A minibinder interface on a bacterial ornithine acetyltransferase

A single tyrosine, set in a strand and surrounded by binder side chains, marks the site considered here. It belongs to the target, a bacterial bifunctional ornithine acetyltransferase/N-acetylglutamate synthase, of which the sequence shown may be one domain. All structures, and all effects judged from their interfaces, are computed rather than measured.

Target sequence: GATKLISVNVSGAKSISDARKIGKTIVSSNLVKSAIFGEDANFGRIITAIGYSGCEIDPKCTYVQLNQIPVVDKGMAVLFDEQAMSNTLTHEHVTIDVQLGLGNAAATAYGCDLSYDYVRINGSYRT

Starting minibinder, 66 residues: DENERKFIRLLIYLLNRVSDEISNDPKEKKELIEKIKNGGMMGAYDYLKDRYKDDPDFKELKKLLQ

Predicted structure:
Amino acid sequence: GATKLISVNVSGAKSISDARKIGKTIVSSNLVKSAIFGEDANFGRIITAIGYSGCEIDPKCTYVQLNQIPVVDKGMAVLFDEQAMSNTLTHEHVTIDVQLGLGNAAATAYGCDLSYDYVRINGSYRT
Amino acid sequence: DENERKFIRLLIYLLNRVSDEISNDPKEKKELIEKIKNGGMMGAYDYLKDRYKDDPDFKELKKLLQ
Repeated sequence: GATKLISVNVSGAKSISDARKIGKTIVSSNLVKSAIFGEDANFGRIITAIGYSGCEIDPKCTYVQLNQIPVVDKGMAVLFDEQAMSNTLTHEHVTIDVQLGLGNAAATAYGCDLSYDYVRINGSYRT
Repeated sequence: DENERKFIRLLIYLLNRVSDEISNDPKEKKELIEKIKNGGMMGAYDYLKDRYKDDPDFKELKKLLQ
């Protein structure tokens, strides 16, 4: 069936290692996938995923957009145009932009609405 | 379709690997973003075809389209 590509752009991290880890934690989060692909609009789950990364964060400096629509400002979920959100989530590509406000490092991670098994595509023969 | 799932999984794996490799190259980052914006997953595939045609993971990715 149709599968959506997720791009997570993390900026303002203290290190590129943190930016990569935060991005990969977001794309792997079932809570985030449920919010985006289940169309339930609970984007506070993105902040939850960031918190699970183990990286240094300051919620009061954290800003998140989904397809250029602000969803988190200063670590707090914000009101957004529900129709615009519903429309943009029908697209084949969803972009999450995360600004951390802690530094100048940035990274991008990619994911989709499939299960976690993508990391094992070649690994079954390489242990 | 299982081949479609394998293609998507490998595409995502390769995109994450490439994203790390080009992280300090603003021109290539912008090009990849534009390809994805215009073509989604197939746009990402086209970016990789133009730049990673000899990469073993890309060769496997290409086989999965048949």

The binder's first helix lies along target Tyr110, Gly111 and Cys112, reaching target Leu114 at one end and Arg20 and Lys24 at the other. Its second helix also meets Tyr110. Each candidate changes binder residues in the parent sequence, the best design so far, and replaces it only if predicted to be better.

The first candidate changes Arg9 to Lys in helix 1 and Met41 to Ile in helix 3. Arg9 grazes the target around Leu114 and Asp117, while Met41 rests on target Thr3 and Leu5. The predicted effect on affinity is detrimental. The binder shifts and Lys9 settles against Leu114, but Ile41 only brushes its neighbours and binder Ile8 leaves Thr3. Looser packing may be responsible, though neither change is isolated.

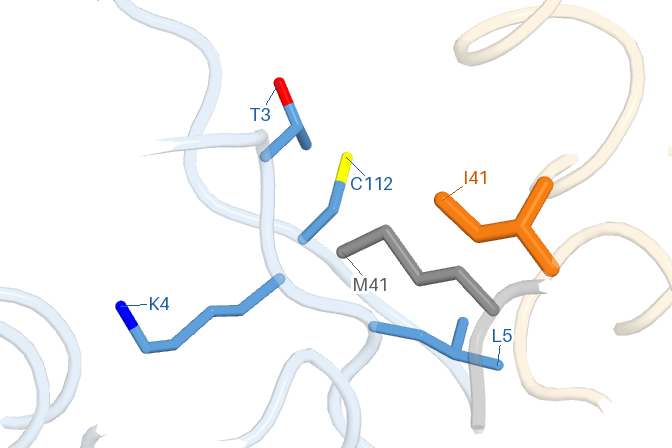
Met41 to Ile beside target Thr3 and Leu5, with the old side chain gray, the new one orange and target residues blue. Dashes in these pictures mark polar contacts in a single prediction; the discussion ignores those that don't recur across predictions.

The next candidate changes Ile8 to Tyr and Asn16 to Val, both in helix 1. Ile8 contacts target Thr3, Cys112 and Leu114, and Asn16 lies against target Tyr110, hydrogen bonding to its backbone. The variant shows much poorer predicted binding and cannot be placed reliably. Valine has no side chain group to make that hydrogen bond, and tyrosine may crowd position 8.

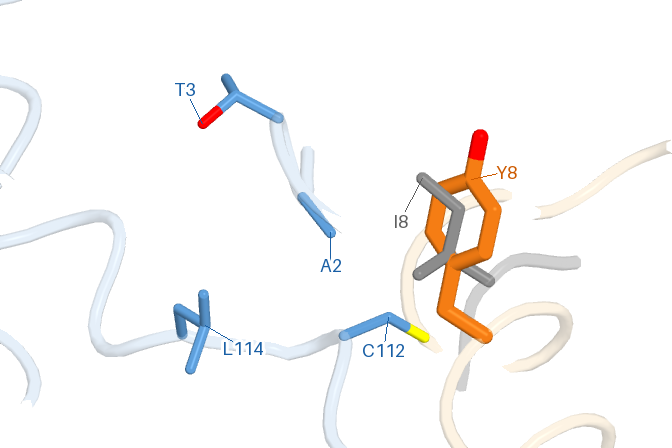
Ile8 to Tyr beside target Thr3, Cys112 and Leu114.

Leu10 to Met alters a helix 1 residue with no consistent target contact. As I read the prediction, it is a non-event for binding. Methionine finds no steady partner either, which probably explains the indifference.

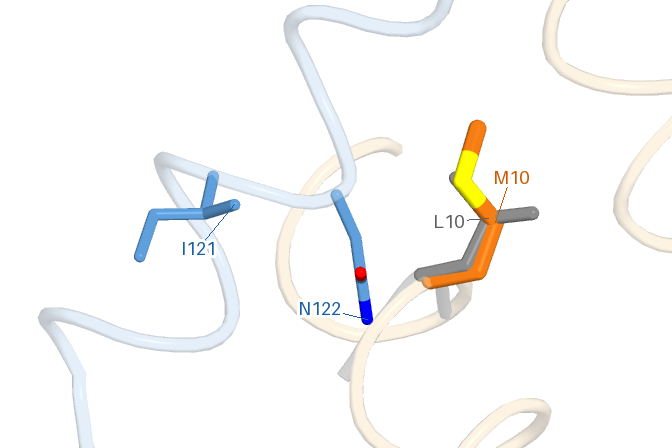
Leu10 to Met, with target Ile121 and Asn122.

Leu32 to Phe replaces a helix 2 residue that leans on target Tyr110. The variant is expected to bind far more weakly than the parent sequence. No dependable binding arrangement emerges, so there are no new contacts to inspect, but the larger, rigid ring plausibly does not fit beside the tyrosine.

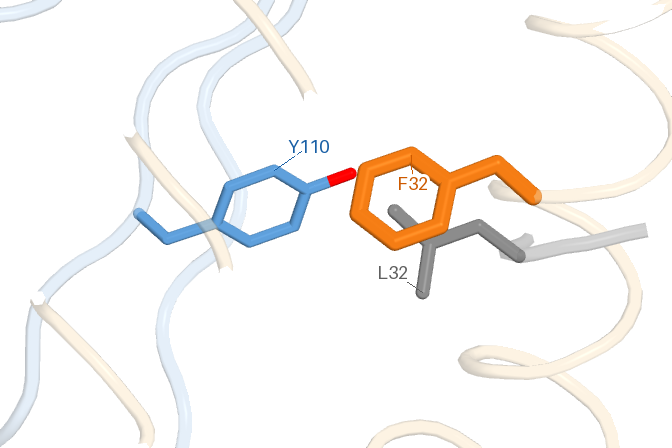
Leu32 to Phe beside target Tyr110.

Glu4 to Gln and Lys6 to Met come together near the start of helix 1, where Glu4 skims target Gly1 and Lys6 has no regular partner. In the computational screen, the pair is predicted to leave binding about unchanged. Neither new residue holds a contact, suggesting that both lie outside the working interface.

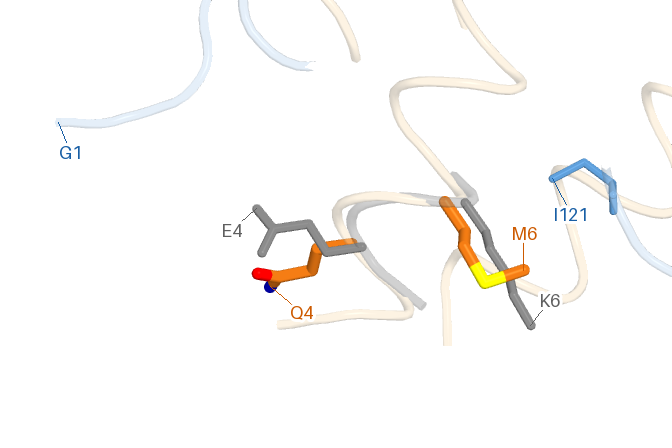
Lys6 to Met and Glu4 to Gln, with target Gly1 and Ile121.

Arg9 to Leu, made alone, replaces the charged side chain that lightly touches target Leu114, Ser115, Asp117 and Tyr118. The modelled interface is likely much worse than that of the parent sequence. Leu9 meets target Tyr116 and Val119 in a shifted pose. Some contacts form elsewhere, but binder Ile8 loses target Cys112 and Leu114, and binder Ile12 loses target Tyr110. A hydrophobic residue here seems to draw the helix away from its central packing.

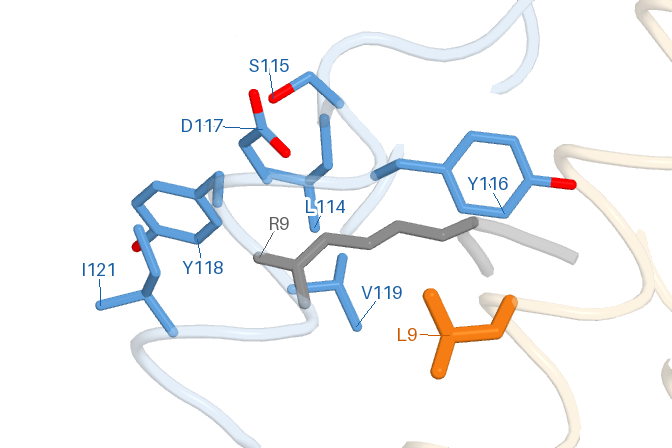
Arg9 to Leu beside target Leu114, Tyr116, Asp117 and Val119.

Glu4 to Gln is now made by itself, removing the charge that sits loosely by target Gly1. No appreciable effect on affinity is expected. The pose moves and Gln4 has no lasting contact, so that charge apparently contributes little.

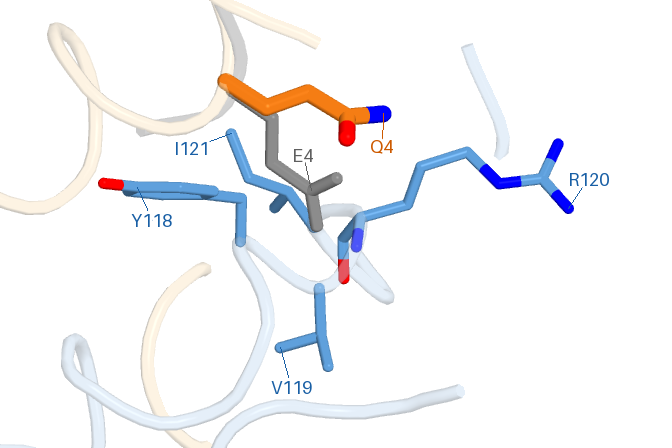
Glu4 to Gln, with the old binder laid onto the new pose, and target Tyr118 through Ile121.

Another candidate combines Arg9 to Tyr, Ile36 to Lys and Asp57 to Ile. Arg9 skirts the target around Leu114, Ile36 in helix 2 nestles among target Leu5, His93 and Tyr110, and Asp57 in helix 4 hydrogen bonds to target Asn122. The variant shows far poorer computed binding, with no trustworthy placement. Putting a charge among the largely nonpolar neighbours of position 36 is one plausible cause, but the changes cannot be separated.

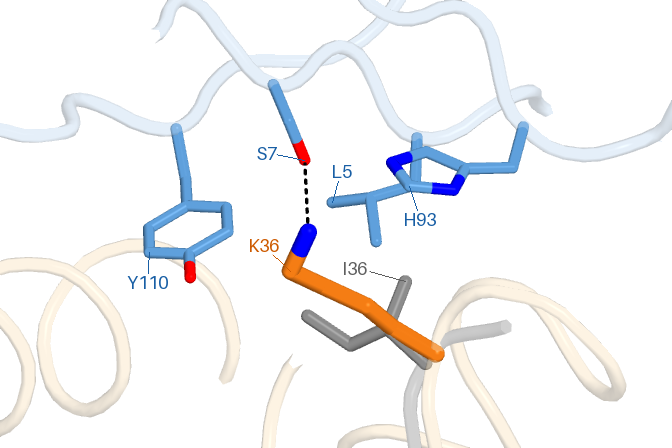
Ile36 to Lys beside target Leu5, His93 and Tyr110.

Leu10 to Tyr, Asp20 to Glu and Asp57 to Asn follow. Leu10 has no steady partner, Asp20 in helix 1 forms salt bridges with target Arg20 and Lys24, and Asp57 bonds to target Asn122. To my reading, the predicted result is neither gain nor loss. Tyr10 reaches target Tyr125, Glu20 still touches Arg20 but keeps only the Lys24 salt bridge, and Asn57 lets go of the target. These differences may cancel, or each may be minor.

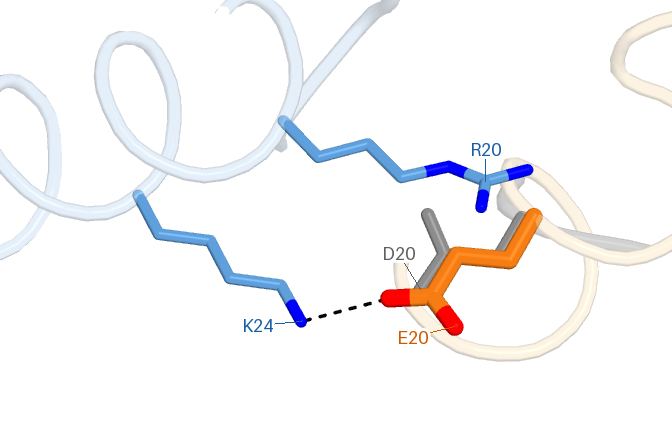
Asp20 to Glu beside target Arg20 and Lys24.

Ile36 to Val removes one carbon from the side chain lying against target Leu5, His93 and Tyr110. The variant is expected to bind more strongly than the parent sequence, and takes its place. Val36 keeps His93 and Tyr110 but releases Leu5. As the pose shifts, binder Lys29 gains a hydrogen bond to the backbone of target Ala106, while binder Ser19 comes off Tyr110. The smaller residue probably lets helix 2 settle more favorably against the strands.

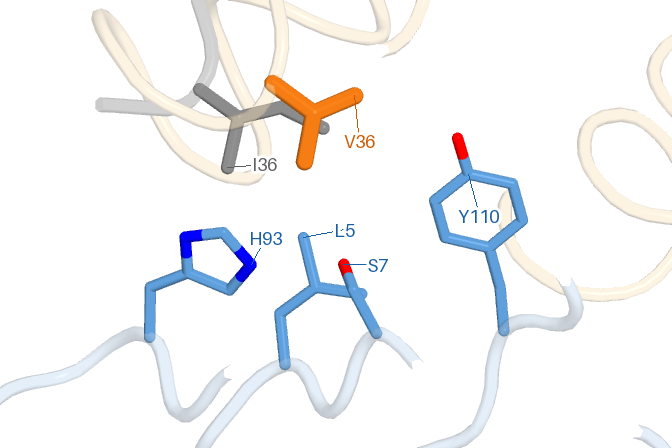
Ile36 to Val beside target Leu5, His93 and Tyr110.

On this background come Ile8 to Met and Ile33 to Arg. Ile8 sits against target Thr3, Cys112 and Leu114, whereas Ile33 in helix 2 scarcely reaches target Asn9 and Thr108. The screen predicts that the pair strengthens binding, and both are carried forward. Met8 retains Thr3 and Cys112, and Arg33 lies against Asn9. The reach of arginine or the flexibility of methionine could account for the gain.

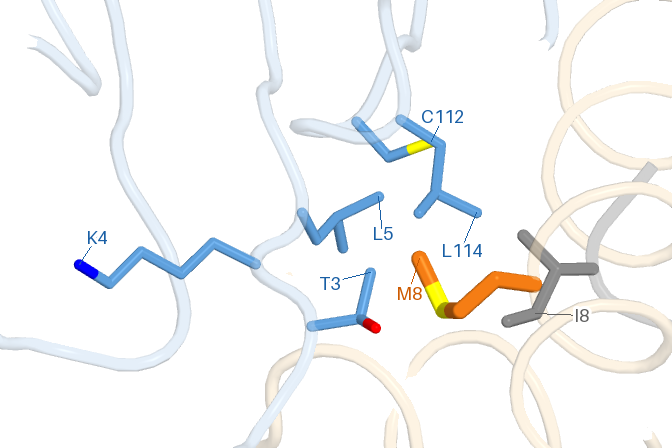
Ile8 to Met beside target Thr3, Cys112 and Leu114.

Val36 to Leu is paired with Met41 to Leu. Val36 touches target His93 and Tyr110 and now hydrogen bonds through its backbone to His93, while Met41 contacts target Leu5. The computed interface is likely far worse than the parent's. Both leucines meet Leu5, but position 36 loses His93 and binder Lys29 loses its bond to target Ala106. Leu36 may undo the seating that valine allows, although Leu41 could also contribute.

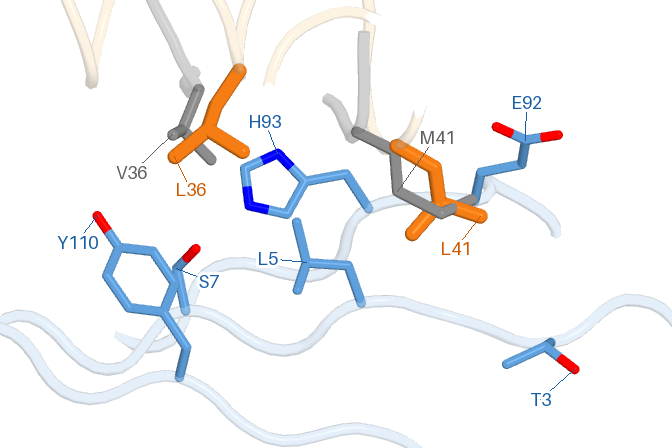
Val36 to Leu and Met41 to Leu beside target Leu5, His93 and Tyr110.

Glu4 to Asp shortens a side chain in glancing contact with target Gly1, Ala2 and Thr3. The expected effect on affinity is essentially none. Asp4 makes no persistent contact, again suggesting a peripheral position.

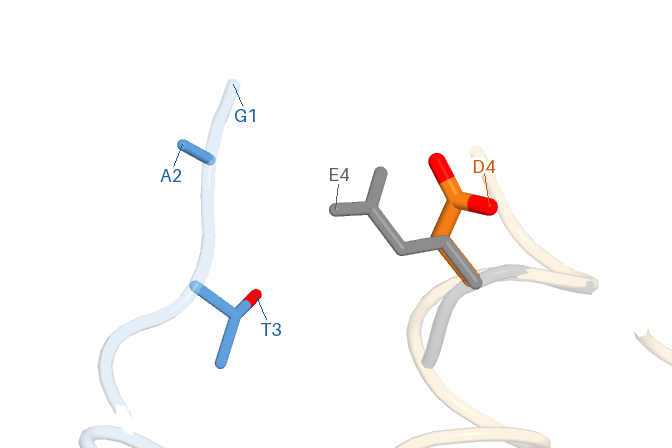
Glu4 to Asp, with target Gly1, Ala2 and Thr3.

The following candidate changes Ile12 to Val, Pro26 to Glu and Met41 to Lys. Ile12 covers target Tyr110, Gly111 and Cys112, Pro26 in helix 2 has no stable contact, and Met41 rests on target Leu5. The variant shows better predicted binding and becomes the parent sequence. Val12 keeps the same partners, Glu26 remains free, and Lys41 forms a salt bridge with target Glu92, while binder Met8 takes up Leu5. Adding a charge pair with Leu5 still covered is an attractive explanation, but no change is tested alone.

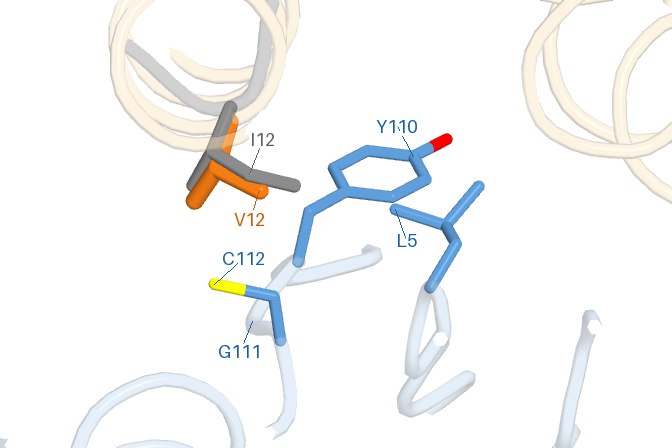
Ile12 to Val beside target Tyr110, Gly111 and Cys112.

Val12 to His, Tyr13 to Phe and Asn24 to Trp are then combined. Val12 lies over target Tyr110 through Cys112, its neighbour Tyr13 brushes target Tyr125, and Asn24, in a loop, just reaches target Ile16. I read the prediction as a large loss for binding. His12 keeps the strand contacts, Phe13 has no steady partner and Trp24 rests on Ile16, but binder Arg9 loses a salt bridge it makes to target Asp117 in the parent. Bulkier, polar histidine may suit the strand poorly, though the contacts do not clearly explain so large a loss.

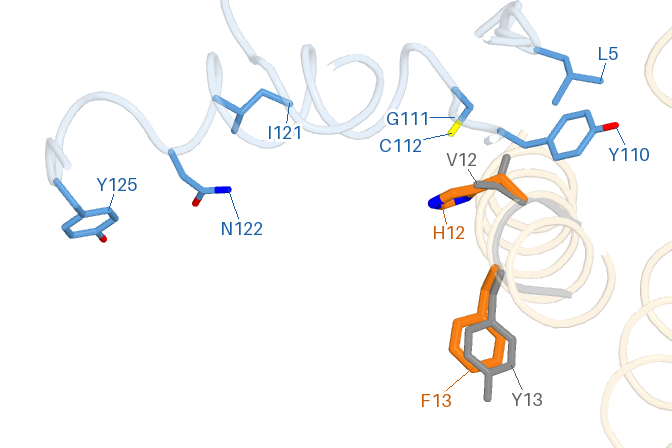
Val12 to His and Tyr13 to Phe, with target Tyr110, Gly111, Cys112 and Tyr125.

Arg9 to Leu returns alongside Leu15 to Asn. Arg9 now lies on target Leu114 and pairs with Asp117, and Leu15 in helix 1 flanks target Tyr110. Binding is expected to be much weaker than for the parent sequence, and the binder's position becomes uncertain. Leu9 was already damaging alone, so the cost of a polar residue beside the tyrosine remains unresolved.

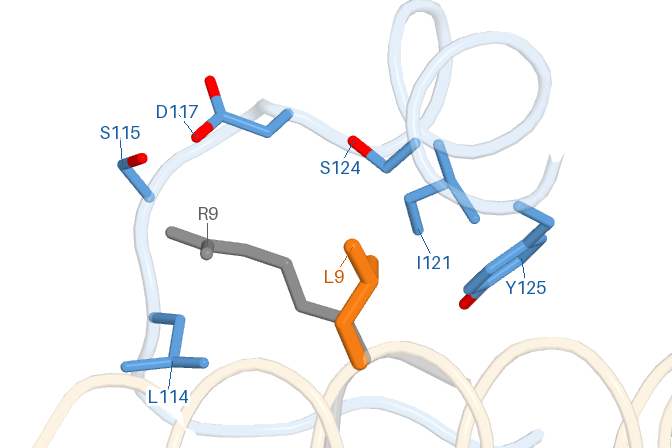
Arg9 to Leu, with the variant laid onto the earlier design's pose, beside target Leu114 and Asp117.

Arg9 to Lys is combined with Leu65 to Asn, altering the partner of target Leu114 and Asp117 and a helix 4 residue with no regular contact. The screen predicts roughly unchanged binding, and the parent sequence stands. Lys9 keeps Leu114 without the salt bridge, Asn65 stays unengaged, and binder Val36 loses its backbone bond to target His93. A long, positively charged side chain at position 9 may therefore matter more than the salt bridge itself.

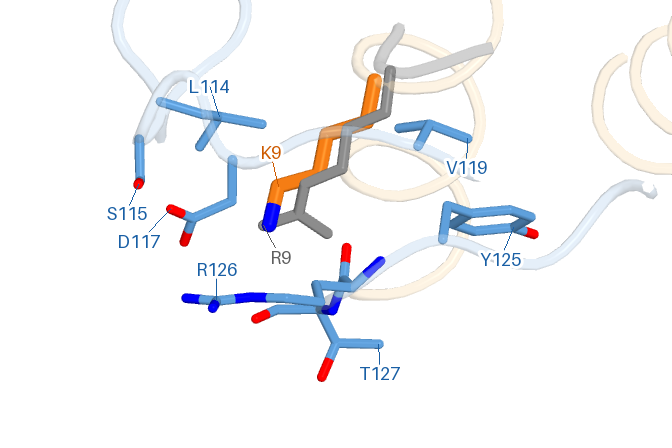
Arg9 to Lys beside target Leu114 and Asp117.

The best design overall carries Ile8 to Met, Ile12 to Val, Pro26 to Glu, Ile33 to Arg, Ile36 to Val and Met41 to Lys. Its interface is modelled with confidence, and it is predicted to bind far better than the starting design.

Final sequence: DENERKFMRLLVYLLNRVSDEISNDEKEKKELREKVKNGGKMGAYDYLKDRYKDDPDFKELKKLLQ

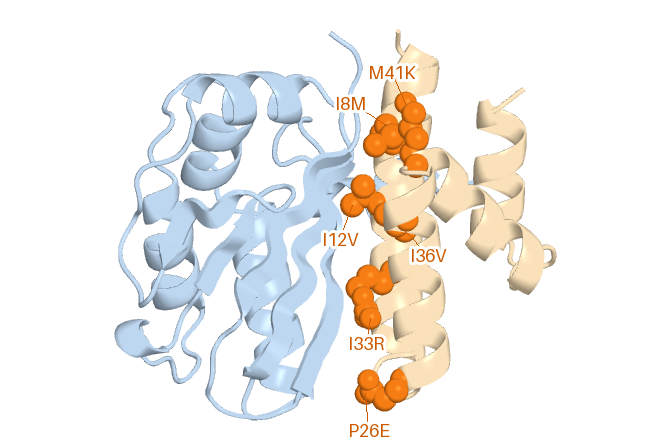
The final complex, with the target pale blue, the binder pale orange and side chains that differ from the start as orange spheres.

The predictions favor compact aliphatic side chains around target Tyr110, supplied by binder Val12, Leu15, Leu32 and Val36, with valine at 36 the only gain traced to a single change. Around this core, binder Asn16, Ser19 and Lys29 hydrogen bond to the target backbone at Tyr110, Thr108 and Ala106. At the rim, the favored design places a flexible hydrophobic residue at 8 against target Thr3 and Leu5, and arginine at 33 against target Asn9. Its charges complement the target's, with a basic residue at 9 near Asp117, an acidic one at 20 facing Arg20 and Lys24, and lysine at 41 facing Glu92.

Binder positions 4, 6, 10 and 65 appear to tolerate the changes tried. The predictions argue most directly against leucine at 9 and phenylalanine at 32. Less certainly, because the evidence comes from combined changes, they discourage bulky rings at 8 and 12, leucine or lysine at 36, and giving up Leu15 or Asn16.